Target, a PaaI family thioesterase from Eubacteriales: MVDLNLLEAGNVWKFIGMEIVRNSEGRPGVQVINTNNLRQVYGAMHGGIISMAVDAAGAVVVNEHVGRDFAVSTVELKVNYLLPVIDSDIVVYAKIVKKGKRLMVTTVEVLDNMANIVAVGIVTYIVKPIDNSSK

Starting antibody Fv: VH: EVQLVESGGGLIQPGGSLRLSCAASGLPLSDYYISWVRQAPGKGLEWVSVIGQEGKTAYADSVKGRFTISRDNSKNTLYLQMNSLRAEDTAVYYCARESNKGRSWGQGTLVTVSS VL: DIQMTQSPSSLSASVGDRVTITCQASQDIKVRLNWYQQKPGKAPKLLIYDATSLQTGVPSRFSGSGSGTDFTFTISSLQPEDIATYYCQQGFRFPYTFGQGTRLEIK

Predicted starting complex, target first:
Amino acid sequence: MVDLNLLEAGNVWKFIGMEIVRNSEGRPGVQVINTNNLRQVYGAMHGGIISMAVDAAGAVVVNEHVGRDFAVSTVELKVNYLLPVIDSDIVVYAKIVKKGKRLMVTTVEVLDNMANIVAVGIVTYIVKPIDNSSK
Amino acid sequence: EVQLVESGGGLIQPGGSLRLSCAASGLPLSDYYISWVRQAPGKGLEWVSVIGQEGKTAYADSVKGRFTISRDNSKNTLYLQMNSLRAEDTAVYYCARESNKGRSWGQGTLVTVSS
Amino acid sequence: DIQMTQSPSSLSASVGDRVTITCQASQDIKVRLNWYQQKPGKAPKLLIYDATSLQTGVPSRFSGSGSGTDFTFTISSLQPEDIATYYCQQGFRFPYTFGQGTRLEIK
């Protein structure tokens, strides 16, 4: 099994407080607690934070799928922001919709504490084998 | 300044219906989670219902199927329709802006369900 | 639903005492735990949000700690005006449930 703790240990994840959570079925997602440091000038969660969570959620499901022998890098990210995130945290879940040879395409939903969809995204990842020949 | 003012409480017989109102000023209700929280005399606080963005709602199990929360955005007013009232629904009902960081409370309105 | 268990149900203490109240969640709620003070005939007043953050205008003798499932509320030096009932509430997942309350009295 892929050790998703490596993602949580990342400096950016720690900096904004992104954490892996699991739903009732054990499926992993990404949670961001909406602290004051993440808010834009009018009090909603900054769209850039939401975009980072979208990218992270896609990376979680792709890393879990391909395993630790592959490196995963984002190629393209598109996010549509549908509702402001003011009095809520977010939880983000991704689904792989295309499993190509080198490319993984995910769709992403960003949910508030009421399970309203507050943003949607499509993220493309490139997947490359990790070169283990050097020792 | 945010103000929330509850009204519509009163005395009603078991099985009856009552509609509570919460008038808001200083915030557009459509952008926020607004909840009803109740407190029976001498008892603790009980979350009752919430309405959020896009009109999505949630209810405590104790009131599910009997109470309906709604919102009129043109009047910036929240409602709680209470049907099939029981003696255990007797409480002060507060409306509140519900935030993951706590909330702003109204003053409350008393509902008494008694024969 | 997430159940919140508060301890003790009532507590007597003297002015100047350190007072501690605990709250346990039935599942991991991260830091999303709020503490309220309620005096008779009044609406509850938020004291602490997100486990440790003091609400504006709340005296520094009030504090909170904890994360996950176990949380603590502390009054460092009890004052006469602190007689009230105290509630914890989780803000992690709807419904945002309350503990049963702790009634605080002066000896």
């Amino acid at each position: 099994m892929v050790d998703l703790n490596l993602l949580e240990a990342g400096n950016v994840w720690k900096f904004i407080g992104m954490e892996i959570v699991r739903n009732s079925e054990g499926r992993p997602g990404v949670q961001v607690i909406n602290t004051n440091n993440l808010r834009q000038v009018y009090g909603a969660m900054h769209g850039g934070i939401i975009s980072m969570a979208v990218d992270a959620a896609g990376a979680v499901v792709v890393n879990e799928h391909v395993g630790r022998d592959f490196a995963v890098s984002t190629v393209e990210l598109k996010v549509n922001y549908l509702l402001p995130v003011i009095d809520s945290d977010i939880v983000v879940y991704a689904k792989i919709v295309k499993k190509g040879k080198r490319l993984m395409v995910t769709t992403v939903e960003v949910l508030d504490n009421m399970a309203n969809i507050v943003a949607v995204g499509i993220v493309t990842y490139i997947v490359k084998p990790i070169d283990n020949s050097s020792k | 300044e945010v103000q929330l003012v509850e009204s519509g409480g009163g005395l009603i017989q078991p099985g009856g219906s009552l509609r509570l109102s919460c008038a808001a000023s200083g915030l557009p209700l459509s952008d926020y989670y607004i909840s009803w929280v109740r407190q029976a005399p001498g008892k603790g606080l009980e979350w009752v219902s919430v309405i959020g963005q896009e009109g999505k709602t949630a209810y405590a199990d104790s009131v599910k199927g009997r109470f309906t929360i709604s919102r009129d955005n043109s009047k910036n007013t929240l409602y709680l329709q209470m049907n099939s009232l029981r003696a255990e629904d007797t409480a002060v009902y507060y409306c509140a802006r519900e935030s993951n960081k706590g909330r702003s409370w109204g003053q409350g309105t008393l509902v008494t369900v008694s024969s | 639903d997430i159940q919140m268990t508060q301890s003790p149900s009532s507590l007597s203490a003297s002015v100047g005492d350190r007072v501690t109240i605990t709250c346990q969640a039935s599942q991991d709620i991260k830091v999303r735990l709020n503490w309220y003070q309620q005096k008779p005939g009044k609406a509850p007043k938020l004291l602490i949000y997100d486990a440790t953050s003091l609400q504006t205008g709340v005296p520094s003798r009030f504090s909170g700690s904890g994360s996950g499932t176990d949380f603590t509320f502390t009054i460092s030096s009890l004052q006469p005006e602190d007689i009230a009932t105290y509630y914890c509430q989780q803000g992690f997942r709807f419904p945002y449930t309350f503990g049963q309350g702790t009634r605080l009295e002066i000896k």

The site consisted mostly of target loops, around Ile33 to Arg39, Leu83 to Asp89 and Asp112 to Asn116, with Glu19 and Gln31 on strands and Asn36 in a helix. All structures and binding outcomes here were computed, and none was measured. Each step was compared with the baseline, the best design up to that point. Antibody numbering is sequential along each chain.

## Step 1

Heavy-chain K56Y with light-chain F92H was predicted to be deleterious. In CDR-H2, Lys56 had hydrogen-bonded to the backbone of target Met114 and Ala115. Tyrosine lay against target Met114 and Asn116 but made neither bond, a possible cost. Position 92 only grazed the target with either side chain.

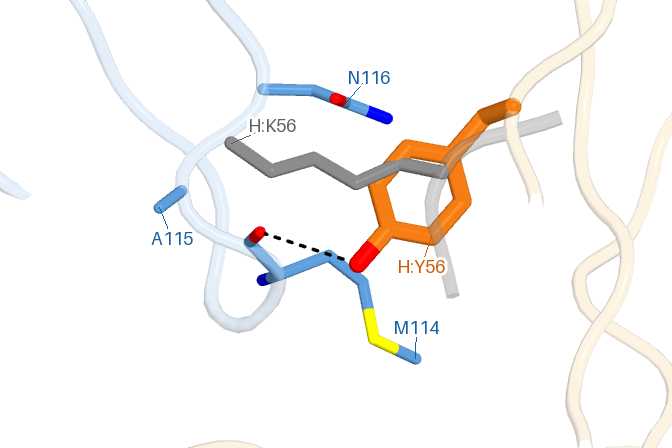
Heavy-chain K56Y beside target Met114, Ala115 and Asn116, with the old side chain gray, the new one orange and target residues blue. The close-ups each come from a single predicted structure, whose polar contacts are dashed; only those that persist from model to model count as bonds in the text.

## Step 2

With heavy-chain Y32I, computed binding went down. The CDR-H1 tyrosine had rested against target Ile86, whereas isoleucine only brushed target Asp87. The shorter, branched side chain apparently could not replace the ring's broad face.

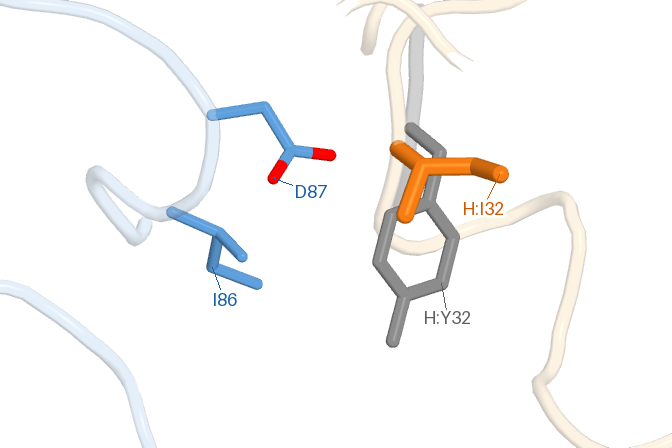
Heavy-chain Y32I with target Ile86 and Asp87.

## Step 3

Light-chain I29V gave a predicted gain and became the baseline. Neither side chain at this CDR-L1 position touched the target consistently, and two heavy-chain contacts, to target Asp87 and Asn36, disappeared. The contacts did not explain the gain.

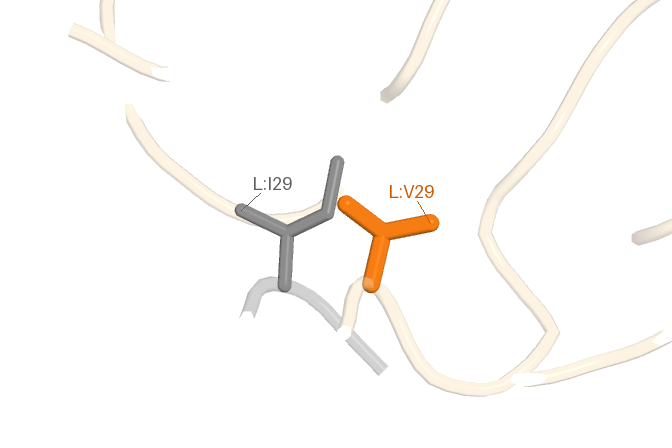
Light-chain I29V, with no target residue close enough to draw.

## Step 4

The modelled interface deteriorated sharply with light-chain R32Y, and the antibody could no longer be placed reliably. Arg32 in CDR-L1 had formed a salt bridge with target Asp89, hydrogen-bonded to the Asn34 backbone and leaned on Ile33. Neutral tyrosine cannot form that salt bridge, which probably contributed.

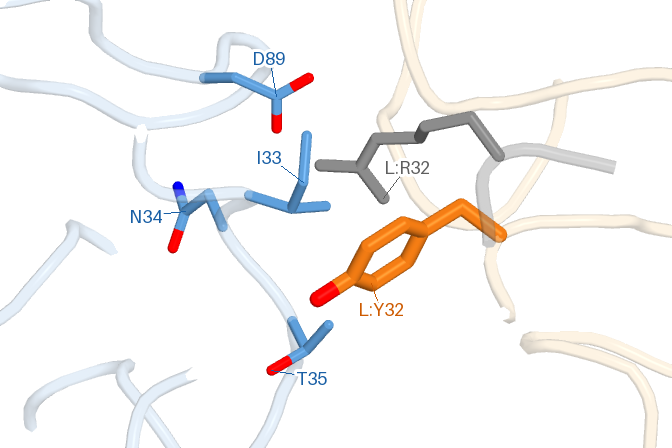
Light-chain R32Y laid onto the earlier design's pose, with target Ile33, Asn34, Thr35 and Asp89.

## Step 5

Heavy-chain E54S and light-chain D50G together produced a large predicted loss. Glu54 had lain against target Leu83 and Asn116, while Asp50 had just reached target Thr35. Both replacements removed an acid and shortened a side chain, but no dependable pose emerged and their effects could not be separated.

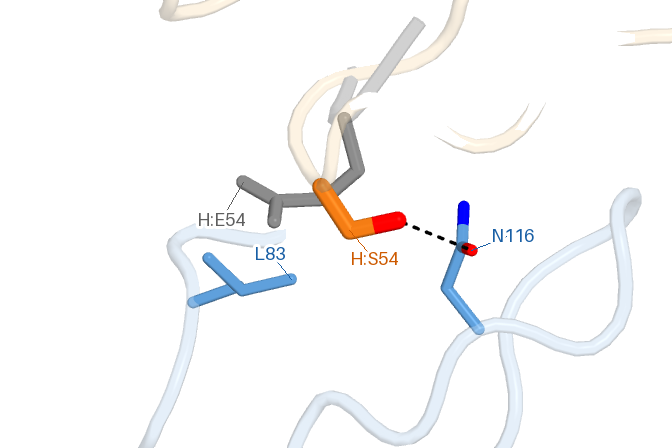
Heavy-chain E54S with target Leu83 and Asn116.

## Step 6

Computed binding fell steeply with heavy-chain G52T. Threonine pressed against target Met114, which the CDR-H2 glycine had scarcely touched, but heavy-chain Tyr32 and Tyr33 both lost their hold on target Asp87. New CDR-H3 contacts did not compensate. The added bulk may have shifted the antibody on the site.

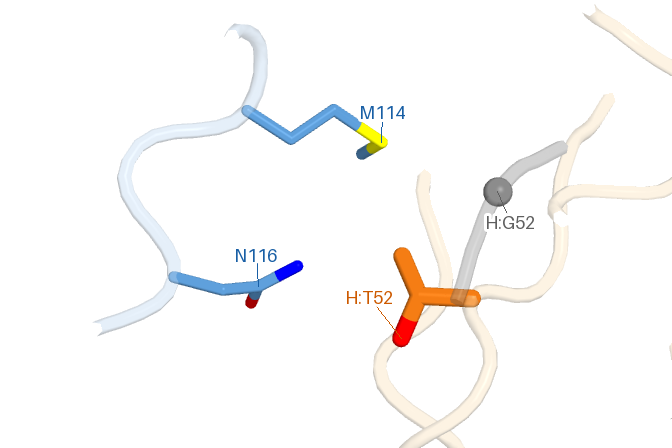
Heavy-chain G52T with target Met114 and Asn116.

## Step 7

Heavy-chain Y32F plus K56M was predicted to be strongly deleterious. Phenylalanine kept the contact with target Ile86 but not Asp87. Methionine preserved the packing against target Met114 and Asn116 but could not reproduce lysine's hydrogen bonds. Both replacements removed polar groups, and either could have been responsible.

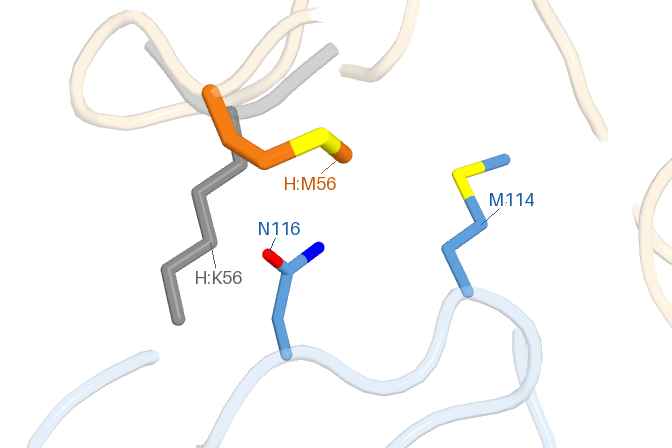
Heavy-chain K56M with target Met114 and Asn116, the old binder laid onto the new pose.

## Step 8

A large predicted loss followed heavy-chain V50Y. The ring made fuller contact with target Met114 than the CDR-H2 valine had, while heavy-chain Tyr33 left target Asp87 and Ser88 for Asp112 and Asn116. As in step 6, extra bulk near Met114 seemed to displace Tyr33.

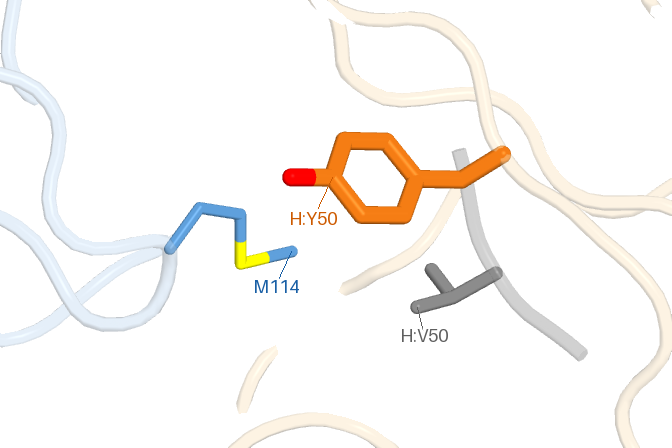
Heavy-chain V50Y with target Met114.

## Step 9

With heavy-chain Q53M and R97K, the modelled interface deteriorated. Gln53 in CDR-H2 had hydrogen-bonded to the target Pro84 backbone and, through its own backbone, to target Asn116. Methionine merely rested on Pro84. In CDR-H3, lysine kept arginine's charge but not its salt bridge with target Asp87. Neither loss was tested alone.

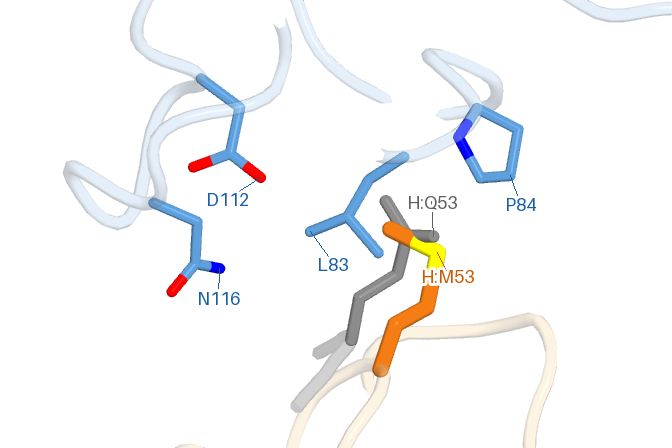
Heavy-chain Q53M with target Leu83, Pro84, Asp112 and Asn116.

## Step 10

Heavy-chain K56V and A58L sent computed binding far down. Valine retained only packing against target Asn116, giving up all of lysine's hydrogen bonds. Leucine, also in CDR-H2, settled against target Met114, which alanine had only skimmed. Heavy-chain Tyr33 again lost target Asp87 and Ser88. Missing bonds, crowding or both may have been at work.

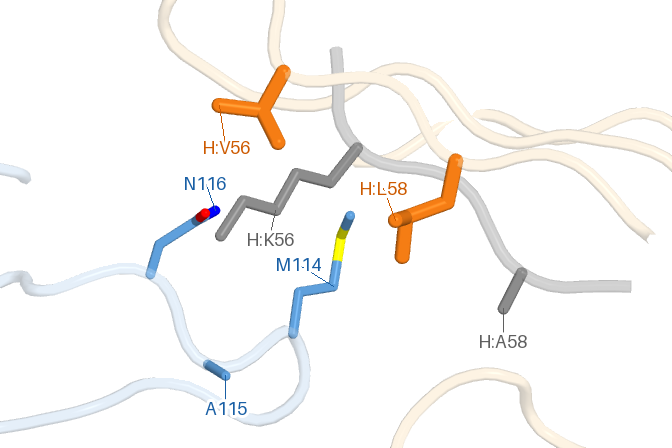
Heavy-chain K56V and A58L with target Met114, Ala115 and Asn116.

## Step 11

Light-chain D50T with F94L gave a predicted loss. Phe94 in CDR-L3 had covered target Asn113 and Met114, but the smaller leucine reached only Met114. In CDR-L2, threonine lost aspartate's faint contact with target Thr35. Reduced coverage was a plausible cause, though not an isolated one.

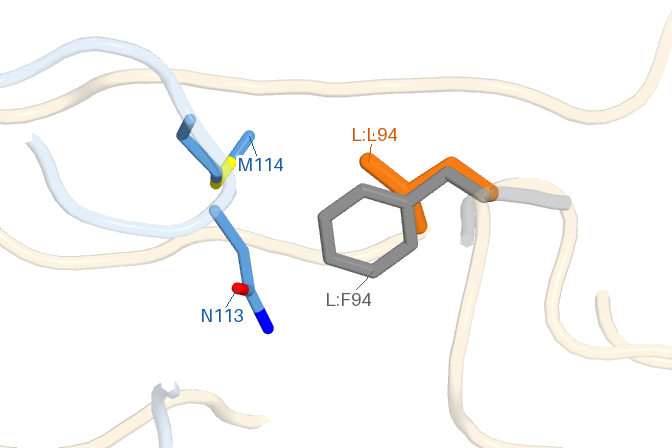
Light-chain F94L with target Asn113 and Met114.

## Step 12

The modelled interface deteriorated badly with heavy-chain Y33P. Tyr33 had spanned target Asp87, Ser88 and Met114 and made a backbone hydrogen bond to Asp87. Proline, lacking both an aromatic ring and a backbone NH, kept only Met114. Heavy-chain Gln53 also lost both hydrogen bonds, suggesting that the disturbance spread.

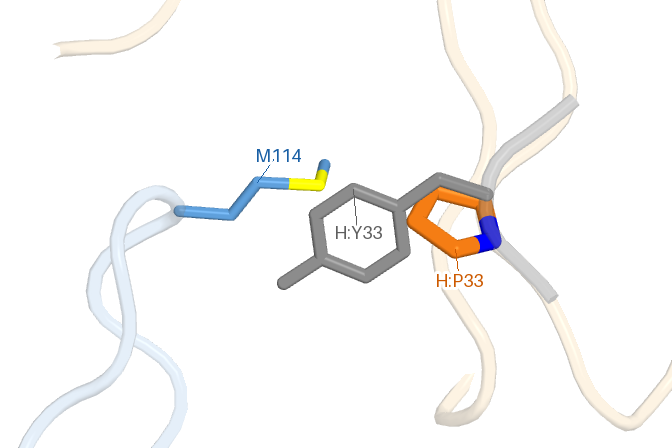
Heavy-chain Y33P with target Met114, the old binder laid onto the new pose.

## Step 13

Heavy-chain Y32D and Y33H were predicted to be deleterious as a pair. Aspartate made no lasting contact, and histidine only skimmed target Ile86, Asp87 and Met114. The salt bridge from heavy-chain Arg97 to Asp87 also broke. Smaller side chains probably covered this loop poorly, and the new acid may have been repelled by Asp87.

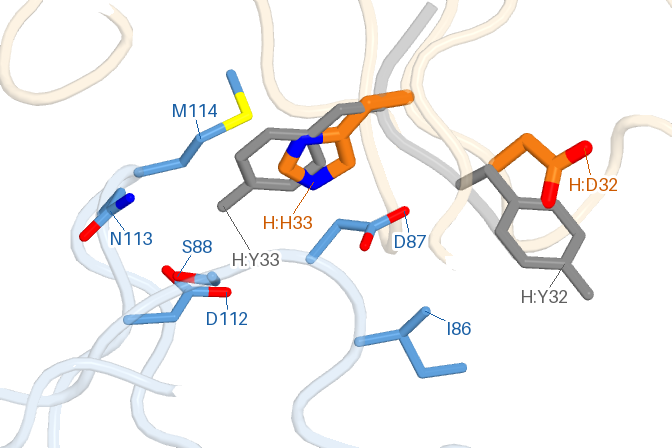
Heavy-chain Y32D and Y33H with target Ile86, Asp87, Ser88, Asp112, Asn113 and Met114.

## Step 14

Computed binding went up with heavy-chain A58K and R97Y, and both entered the baseline. Lys58, like alanine, hardly touched target Met114. Tyr97 gave up the salt bridge with target Asp87 and gained no stable contact. The contacts left the improvement unexplained, but the bridge was evidently not indispensable.

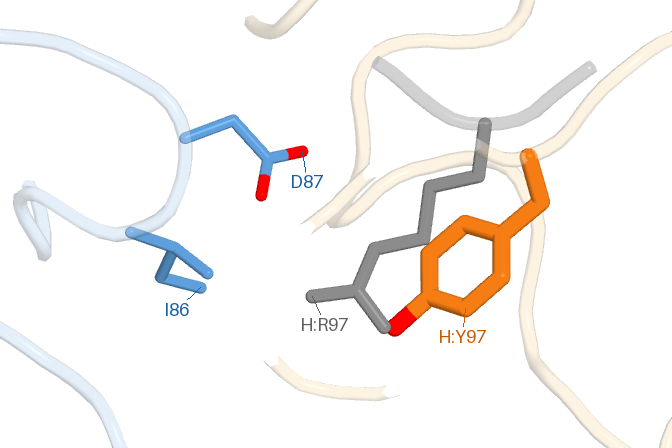
Heavy-chain R97Y with target Ile86 and Asp87.

## Step 15

Heavy-chain Y97R with S99A was predicted to be beneficial and became the baseline. The restored arginine paired with target Asp87 again, and heavy-chain Tyr32 regained its contact there. Position 99 in CDR-H3 only brushed Asp87 before and after. The charge pairing may have helped, although alanine's share was unknown.

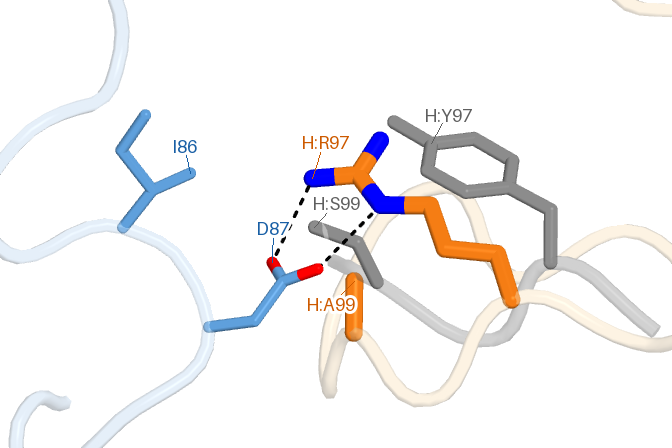
Heavy-chain Y97R and S99A with target Ile86 and Asp87.

## Step 16

Heavy-chain A99T and N100L brought a large predicted loss. Position 99 stayed at the fringe of target Asp87. Asn100 had just grazed target Arg39, whereas leucine lay against Asn34, Asp87 and Ser88. Heavy-chain Tyr33 lost its hydrogen bonds to Asp87 and Ser88. A hydrophobic side chain may have suited this polar patch poorly, though threonine could also have contributed.

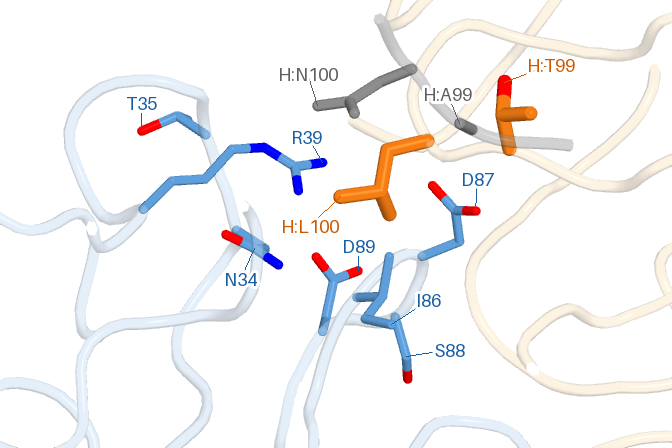
Heavy-chain A99T and N100L with target Asn34, Thr35, Arg39, Ile86, Asp87, Ser88 and Asp89.

## Final design and target preferences

The best design came from step 15 and carried light-chain I29V with heavy-chain A58K and S99A. Its predicted binding was far better than the start's, and its interface was modelled with confidence.

Final sequence: VH: EVQLVESGGGLIQPGGSLRLSCAASGLPLSDYYISWVRQAPGKGLEWVSVIGQEGKTKYADSVKGRFTISRDNSKNTLYLQMNSLRAEDTAVYYCAREANKGRSWGQGTLVTVSS VL: DIQMTQSPSSLSASVGDRVTITCQASQDVKVRLNWYQQKPGKAPKLLIYDATSLQTGVPSRFSGSGSGTDFTFTISSLQPEDIATYYCQQGFRFPYTFGQGTRLEIK

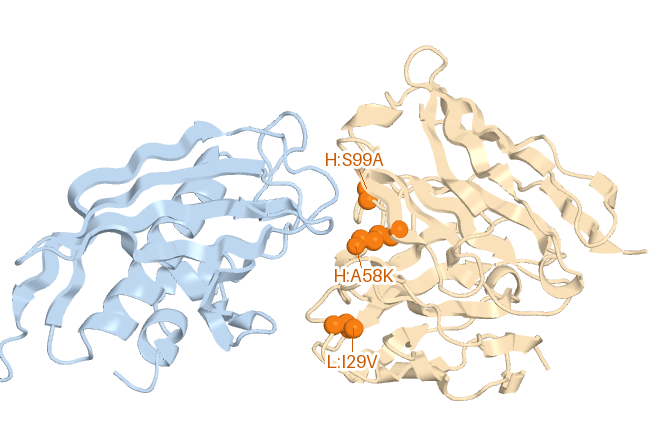
The whole final complex, with the target pale blue, the binder pale orange and side chains that differ from the start as orange spheres.

The three retained replacements made little or no direct contact, while the main contact residues remained those of the start.

The predictions favored tyrosines at heavy-chain 32 and 33, covering target Ile86 to Ser88, with Tyr33 also reaching Met114. They favored positive charge opposite the target's acids, most clearly light-chain Arg32 at Asp89. Heavy-chain Arg97 at Asp87 had weaker support, and light-chain Lys30 at Glu19 went untested. Paired replacements tentatively favored hydrogen-bonding side chains at heavy-chain 53 and 56, near target Pro84 and Asn116, and an aromatic ring at light-chain 94, over target Asn113 and Met114.

The predictions argued against added bulk at heavy-chain 50 and 52 beside target Met114 and, less directly, against a hydrophobic residue at heavy-chain 100. Extra packing was repeatedly unfavorable when heavy-chain Tyr33 lost its backbone hydrogen bond to target Asp87.